The starting design is an antibody Fv that sits across an acidic helix of its target, a YolD-like protein from Brevibacillus, and the loop leading into that helix.

Target sequence: MAKKIDDLFGSMRMILPEYKAEIQRMSADRDLEPRPNVDEADFDEACFRIYDSTQYDYAITVKWFREMRRGLGVFETDWGVVKEIDAVRKRFKLVSDWDAKWIRIEDVVSVTK

Starting design: VH: QVQLVQSGAEVKKPGSSVKVSCKASGGTINDTRVSWVRQAPGQGLEWMGWIFAIIGLANYAQKFQGRVIITADESSNTAYMELNSLKSEDTAVYYCAKAEYENVLVNGKLEYLTDSIWGQGTMVTVSS VL: DIVLTQTPLSLPVSLGDQASISCRSSQSHVDYYGNYRFHWYLQKPGQSPKLLIYKASNRASGVPDRFSGSGSGTDFTLKISRVEAEDLGVYFCSQIDESYQTTFGAGTKLELK

Folding the sequences together gives this model.
């Protein structure tokens, strides 16, 4: 018998955001990695695969670097179909049944099927 | 072999714009990045930016951000560089250069060669 | 931003001499395969630049074996074992950063004494 409680977190609302931000900052500092220097050919191949996803509507797995401090960040991975490329803002929209997000093209590390 | 042929020399007045073309033959313009590099008389090479036409992505040197527009037209197999608000110090030869994959016999693997194929250059003179 | 310092700016030689050109970078850019994003070009009088050496030490197709590139970290050298007349011109080093921005050195003019 699973129980849920949203009210407990609601009653802590006025102090929880401050503690949450503090905990996230401390955790992020401990796990941060330097920005990877992606090979030029690998970057170009990733761009081809992003483009192909828009043309053929097949899903891809994207690994990218999310910068959190200057030159330091975390690697993210997600799966979906590329629905839009915004060349002006240098980003693409990765979409699945449950999520949609914009990813900067220059942050991409690899793209696999 | 891929060859790049650029448009002819131009004479421009300060404050105007120039658009230089770079047409590929023996290959396509969109399968690797195309860079634009200029050289003022008696000076060295200065990188301006590139375009990766397949996704429409352009990248510009900070010095030219806001003045340069690099584009490509896949149907004509041609890249373009447009430089706005011309000044006398923009007098230079403008080159396009293309990255290409080349077969390296040692292991049969294709190597990515940044800016390995160059156009003949286009002289742009900015004078009153 | 990368600063590339070539030395010397002018290198007078006699045909048959060994020649050595240095290029020092303010930054090291190595991809995650261990390749330097560092290249050498030759511009002969009245011609467009031509790629000679890619990834610090690899000769481009058609480049004679009298040309060799070496170096690591921030210090790179181009050597010509026996200078021939067709080798005269201006030599440029170049480097590409992790944002795919290119910088060229100021050039070294190889000329007859």
């Amino acid at each position: 018998m699973a129980k849920k409680i949203d009210d407990l977190f609601g009653s802590m609302r006025m102090i929880l955001p401050e503690y949450k931000a503090e905990i996230q900052r401390m955790s992020a500092d401990r796990d941060l990695e330097p920005r990877p220097n992606v090979d030029e050919a690998d970057f170009d191949e990733a761009c081809f695969r992003i483009y192909d996803s828009t043309q053929y509507d097949y899903a891809i797995t994207v690994k990218w670097f999310r910068e959190m401090r200057r030159g330091l960040g975390v690697f993210e991975t997600d799966w979906g179909v590329v629905k839009e490329i915004d060349a002006v803002r240098k980003r693409f929209k990765l979409v699945s049944d449950w999520d949609a997000k914009w990813i900067r093209i220059e942050d991409v590390v690899s793209v696999t099927k | 072999q891929v060859q790049l042929v650029q448009s002819g020399a131009e004479v421009k007045k300060p404050g105007s714009s120039v658009k230089v073309s770079c047409k590929a033959s023996g290959g396509t313009i969109n399968d690797t990045r195309v860079s634009w590099v200029r050289q003022a008389p008696g000076q060295g090479l200065e990188w301006m930016g590139w375009i990766f036409a397949i996704i429409g992505l352009a990248n510009y040197a900070q010095k030219f951000q806001g003045r340069v527009i690099i584009t490509a037209d896949e149907s004509s197999n041609t890249a373009y560089m447009e430089l706005n608000s011309l000044k006398s110090e923009d007098t230079a030869v403008y080159y396009c250069a293309k990255a290409e994959y080349e077969n390296v016999l040692v292991n049969g693997k294709l190597e990515y060669l940044t800016d390995s194929i160059w156009g003949q250059g286009t002289m742009v003179t900015v004078s009153s | 931003d990368i600063v590339l310092t070539q030395t010397p700016l002018s290198l007078p030689v006699s045909l048959g001499d060994q020649a050595s050109i240095s290029c020092r970078s303010s930054q090291s850019h190595v991809d995650y395969y261990g390749n330097y994003r560092f290249h050498w070009y030759l511009q002969k009088p009245g011609q467009s630049p031509k790629l000679l050496i890619y990834k610090a030490s690899n000769r481009a197709s058609g480049v004679p074996d009298r040309f060799s590139g070496s170096g690591s970290g921030t210090d790179f050298t181009l050597k010509i074992s026996r200078v021939e007349a067709e080798d005269l011109g201006v030599y440029f080093c170049s480097q590409i950063d992790e944002s795919y921005q290119t910088t060229f050195g100021a050039g070294t003019k190889l000329e007859l004494k």

Numbering is sequential along each chain. Heavy-chain R33 forms salt bridges with target E40 and D44, while CDR-H2 covers a hydrophobic patch around target C47, F48 and Y51. CDR-L1 follows the target loop from N37 to D39. All structures and outcomes here are computed, and none has been confirmed by experiment.

## Trial 1: CDR-H3

Applied to the starting design, heavy-chain T114F is predicted to be highly detrimental to binding. Threonine hydrogen-bonds to target E40, whereas phenylalanine can only rest against it, and the salt bridge from heavy-chain R33 to E40 also disappears. The likely cost is a carboxylate deprived of two polar partners. The starting design remains the incumbent, the best design so far.

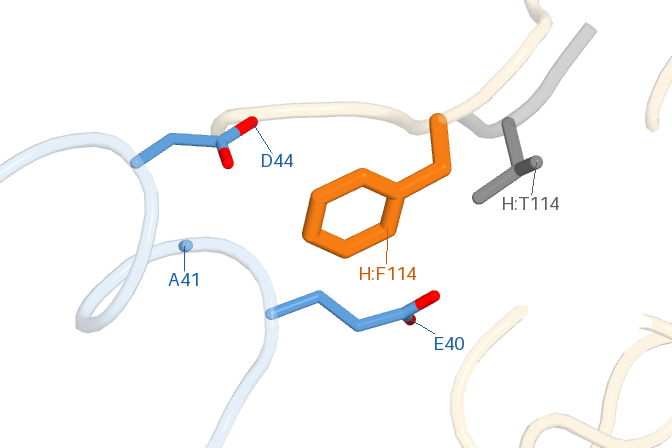
Heavy-chain T114F is shown near target E40, A41 and D44, with the old side chain gray, the new one orange and target residues blue. Each close-up shows one of several predicted models, with close polar atoms joined by dashes; the text counts only contacts that most of the models share.

## Trial 2: CDR-H3 and CDR-L1

Modeling suggests that heavy-chain Y112K with light-chain R37Y greatly loosens binding relative to the incumbent. The original tyrosine lies against target E40 and A41 and hydrogen-bonds to D44, and the arginine hydrogen-bonds to target N37 and the V38 backbone. The variant cannot be placed reliably, so its contacts are unknown and neither mutation can be singled out.

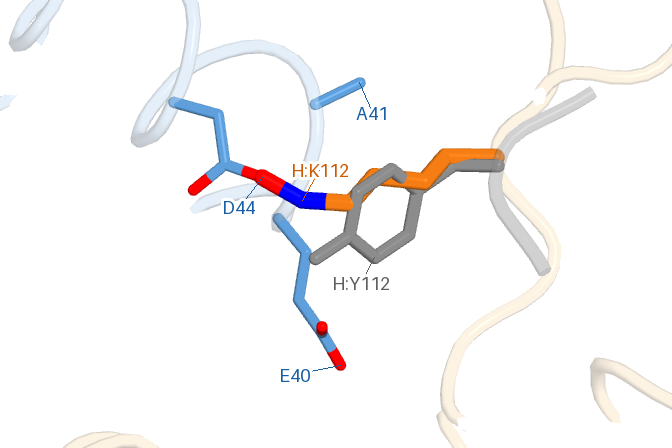
Heavy-chain Y112K is shown beside target E40, A41 and D44.

## Trial 3: Three aromatics and a glycine

Following heavy-chain F52W, G56I and Y112Q and light-chain Y32F, the complex is predicted to be far less stable. No dependable pose emerges. Replacing heavy-chain Y112 again removes a ring from the target helix, and enlarging heavy-chain F52 may disturb its fit against target D44, C47 and F48, but these effects cannot be separated.

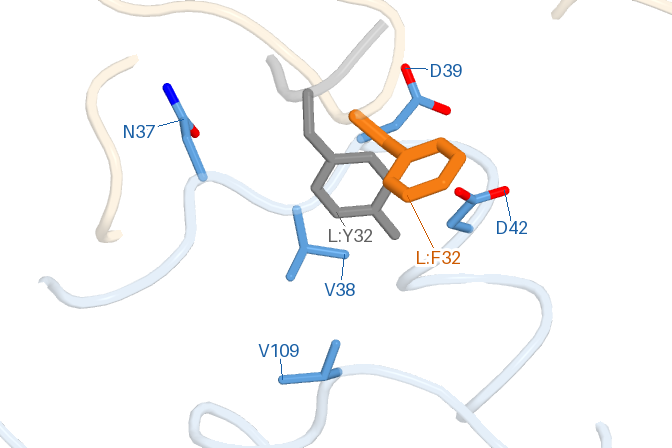
Light-chain Y32F is overlaid on the earlier design's pose near target N37, V38, D39 and D42.

## Trial 4: Two light-chain aspartates

In terms of predicted binding, light-chain D31T and D97N make the binder superior to the incumbent. Light-chain D31 sits close to the like charge of target D39. Threonine instead hydrogen-bonds to D39 and touches target N37 and V38, while light-chain N35 gains its own bond to D39. The new light-chain N97 only grazes target N37. Relief of repulsion may contribute, but either mutation could be responsible. Both are carried forward.

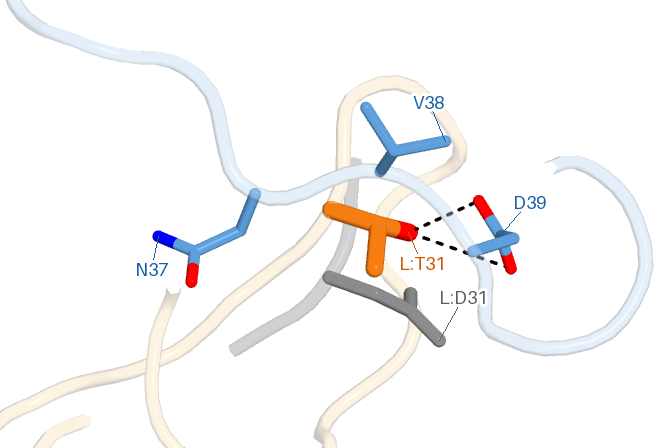
Light-chain D31T is shown with target N37, V38 and D39.

## Trial 5: A charge reversal in CDR-H1

Heavy-chain D31R probably gives a better binder, according to the prediction. The aspartate scarcely reaches target F48, whereas arginine lies against that ring and forms a salt bridge with target E45. Heavy-chain R33 and W50 also gain contact with target F43. Arginine seems suited to this spot because it offers both a long stem for packing and a positive tip. The mutation joins the incumbent.

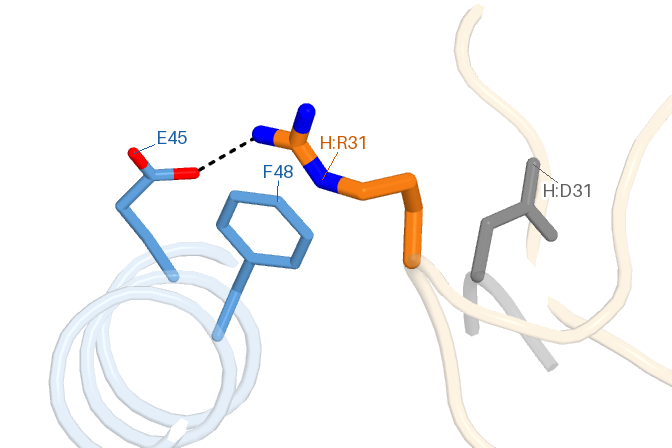
Heavy-chain D31R is shown with target E45 and F48.

## Trial 6: CDR-L2

Under light-chain K55R, the interface is expected to become neither stronger nor weaker. Lysine only brushes target D39, and arginine finds no lasting contact. Exchanging one positive residue for another at the rim apparently matters little, and the incumbent stands.

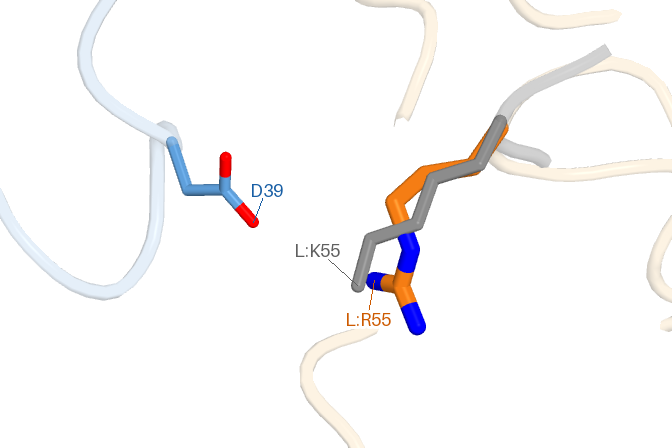
Light-chain K55R is shown near target D39.

## Trial 7: Two positions in CDR-L1

Applied together, light-chain T31D and R37N are predicted to be neutral for binding. Aspartate restores the like-charge pairing with target D39, and the shorter asparagine loses arginine's bond to the target V38 backbone. Meanwhile, light-chain Y33 gains packing and a hydrogen bond with target D42, which may offset the losses. Neither mutation is kept.

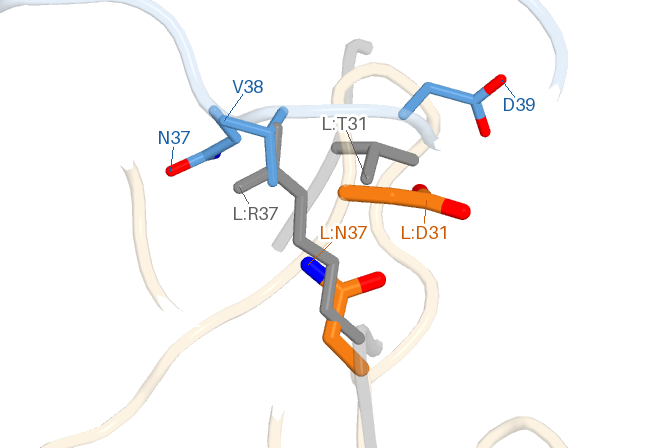
Light-chain T31D and R37N are shown with target N37, V38 and D39.

## Trial 8: CDR-H2 and the light chain

The modeled complex suggests that heavy-chain L57W and A58W, with light-chain Y32H and E98N, loosen binding. Heavy-chain W57 retains leucine's contacts with target K90 and I105 and adds C47, I50, I85 and A87. Both new light-chain residues hydrogen-bond to target N37. However, heavy-chain F52 loses target F48, and light-chain H29 loses target N37. The added contacts may come at the expense of better ones.

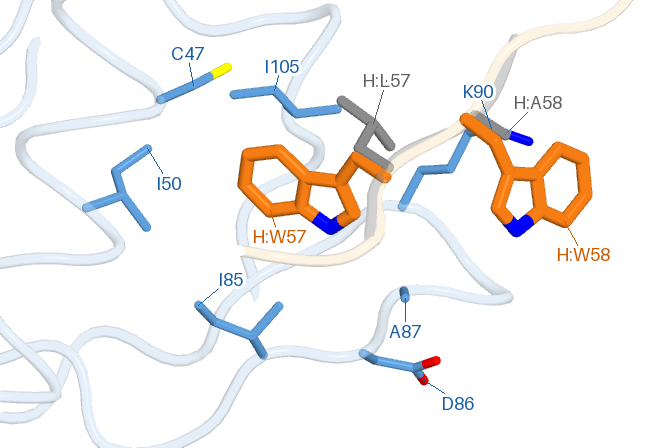
Heavy-chain L57W and A58W are shown among target C47, I50, I85, A87, K90 and I105.

## Trial 9: CDR-H2 and CDR-H3

Following heavy-chain I54L and Y101S, the modeled complex is less stable than the incumbent. Leucine meets target F48 and Y51 as isoleucine does, and serine gives up only a marginal contact with target A41, so the local contacts explain little. Farther away, target D39 trades hydrogen bonds from light-chain T31 and N35 for a salt bridge with light-chain K55.

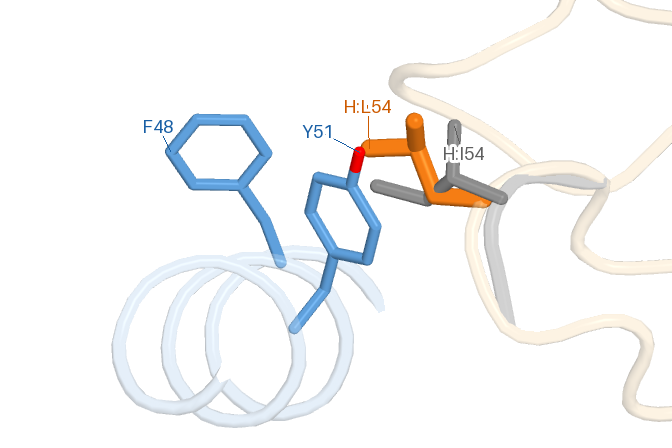
Heavy-chain I54L is shown against target F48 and Y51.

## Trial 10: Four positions in CDR-H2

For predicted binding, heavy-chain W50V, F52Y, I54Y and A58W make the binder far inferior to the incumbent. Valine loses tryptophan's contact with target F43. Heavy-chain Y52 leaves target C47 and F48 for F43, and heavy-chain Y54 hydrogen-bonds to target D44. Heavy-chain R33, though unchanged, loses its salt bridges to both target E40 and D44. Reshaping this loop plausibly disrupts the charge pairing next door.

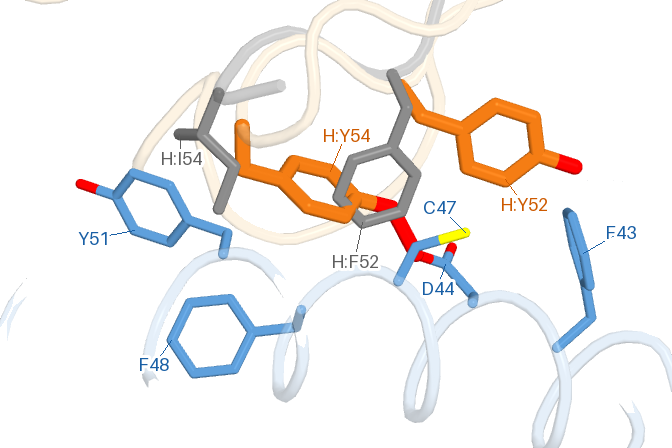
Heavy-chain F52Y and I54Y are shown with target F43, D44, C47, F48 and Y51.

## Trial 11: A histidine in CDR-H1

Heavy-chain T32H probably gives a worse binder, according to the prediction. Threonine lightly touches target D44, while histidine here holds no steady contact. Its neighbors also suffer: heavy-chain R31 loses the salt bridge to target E45, and heavy-chain R33 and W50 lose target F43. In this setting, the larger ring may shift the loop without gaining a partner.

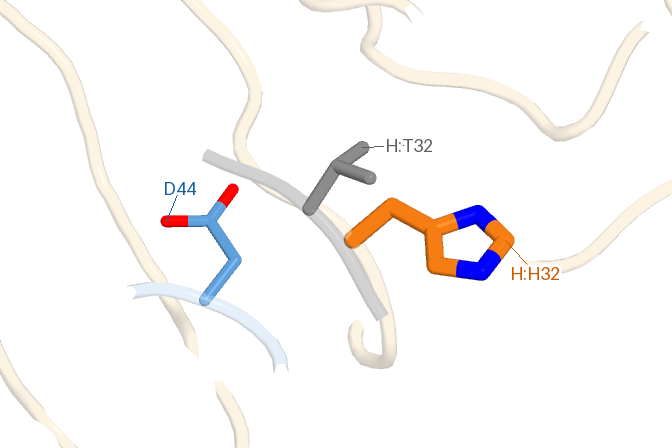
Heavy-chain T32H is shown near target D44.

## Trial 12: Four loops

Under heavy-chain R33K, N59D and Y101D and light-chain T31I, the interface is expected to become much weaker. The variant has no trustworthy pose. Lysine keeps the charge but lacks the broad guanidinium group with which arginine spans target E40 and D44. The new aspartates may also repel this acidic surface, and isoleucine cannot reproduce threonine's hydrogen bond to target D39. Any of these could contribute.

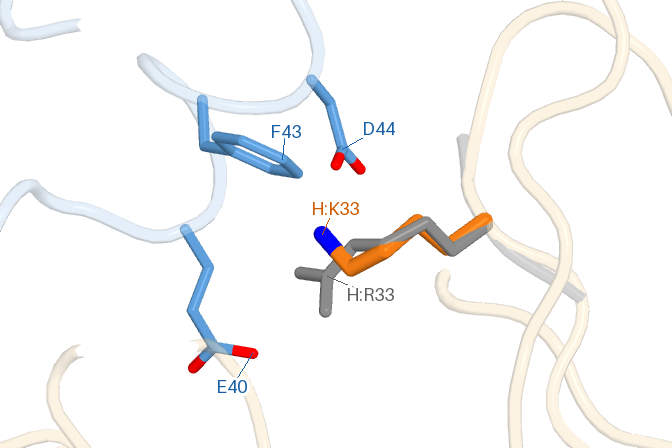
Heavy-chain R33K is overlaid on the earlier design's pose beside target E40, F43 and D44.

## Trial 13: Serines and threonines

Applied to the incumbent, heavy-chain T32S and Y101T with light-chain Y32S and S99T are predicted to be neutral for binding. All four positions have at most glancing contact with the target, before and after, which may explain their tolerance. Heavy-chain F52 loses target F48 and light-chain T31 loses its bond to target D39, without evident net cost. The incumbent stays.

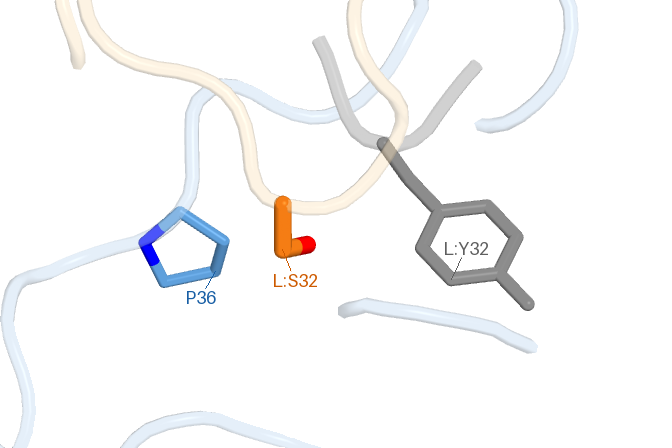
Light-chain Y32S is shown near target P36.

## Trial 14: Three threonines and an isoleucine

The modeled complex suggests that heavy-chain T32H and I54V, with light-chain T31D and T102R, tighten binding. This time the histidine hydrogen-bonds to target D44. Valine keeps target Y51 but releases F48, and the new arginine just reaches target E40, where its charge may help. Light-chain D31 again faces target D39, and light-chain Y33 regains its bond to target D42, as in trial 7.

No single mutation can take the credit. Since heavy-chain T32H alone is predicted to be harmful, its companions either change its effect or outweigh it. All four are carried forward.

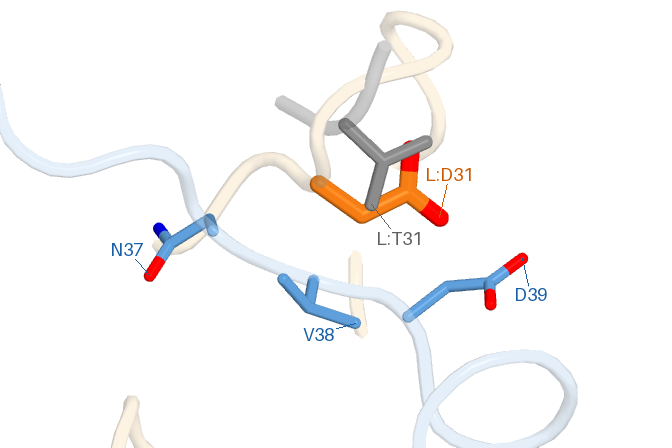
Light-chain T31D is shown with target N37, V38 and D39.

## Trial 15: A histidine in CDR-L1

Following light-chain Y33H, the complex is predicted to be about as stable as the incumbent. Histidine preserves tyrosine's hydrogen bond to target D42 and its packing against D39, adding a bond to D39 but losing packing against D42. Either polar ring appears to serve, and tyrosine is retained.

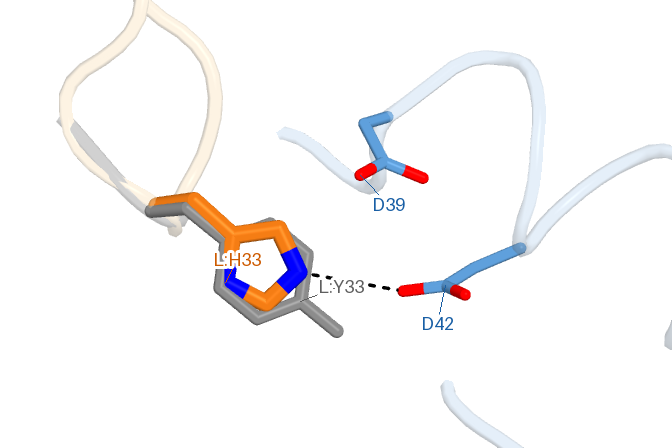
Light-chain Y33H is shown with target D39 and D42.

## Trial 16: CDR-L3

In terms of predicted binding, light-chain Y100P leaves the binder far inferior to the incumbent. Tyrosine hydrogen-bonds to the target V38 backbone and nestles against V38, E40 and F43, whereas proline merely skims E40. Contacts from the heavy chain to target F43, D44 and F48 are lost too. Proline lacks both the aromatic ring and the hydroxyl, and it may also distort the loop.

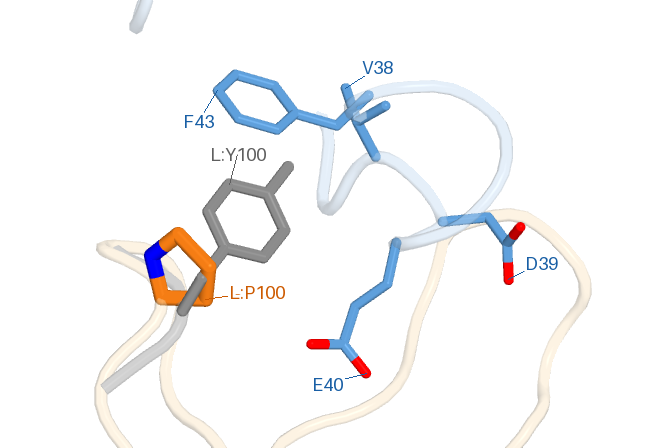
Light-chain Y100P is shown with target V38, D39, E40 and F43.

## What the target wants

The best design comes from trial 14 and is predicted to bind far better than the start. It carries heavy-chain D31R, T32H and I54V and light-chain D97N and T102R, with light-chain position 31 back at aspartate.

Final design: VH: QVQLVQSGAEVKKPGSSVKVSCKASGGTINRHRVSWVRQAPGQGLEWMGWIFAVIGLANYAQKFQGRVIITADESSNTAYMELNSLKSEDTAVYYCAKAEYENVLVNGKLEYLTDSIWGQGTMVTVSS VL: DIVLTQTPLSLPVSLGDQASISCRSSQSHVDYYGNYRFHWYLQKPGQSPKLLIYKASNRASGVPDRFSGSGSGTDFTLKISRVEAEDLGVYFCSQINESYQRTFGAGTKLELK

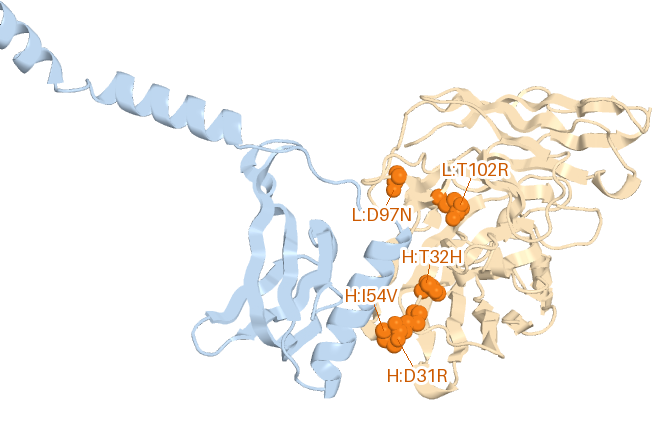
The final complex is shown with the target pale blue, the binder pale orange and side chains that differ from the start as orange spheres.

The predictions favor positive charges and hydrogen-bond donors along the target's acidic helix. Heavy-chain R31, the one gain isolated by a single mutation, pairs with target E45. Heavy-chain R33 spans target E40 and D44, supported by the hydroxyls of heavy-chain T114 and Y112. The neighboring hydrophobic surface is served by aromatic heavy-chain W50 and F52 and by branched aliphatic residues at heavy-chain positions 54 and 55. In the light chain, the predictions favor tyrosine at position 100 and accept tyrosine or histidine at 33.

They disfavor phenylalanine at heavy-chain 114 and proline at light-chain 100. They also disfavor combinations that replace heavy-chain R33 or Y112, or that put larger aromatics into CDR-H2, although individual blame there is uncertain. Heavy-chain position 32 and light-chain position 31 are best judged together with the mutations that accompany them.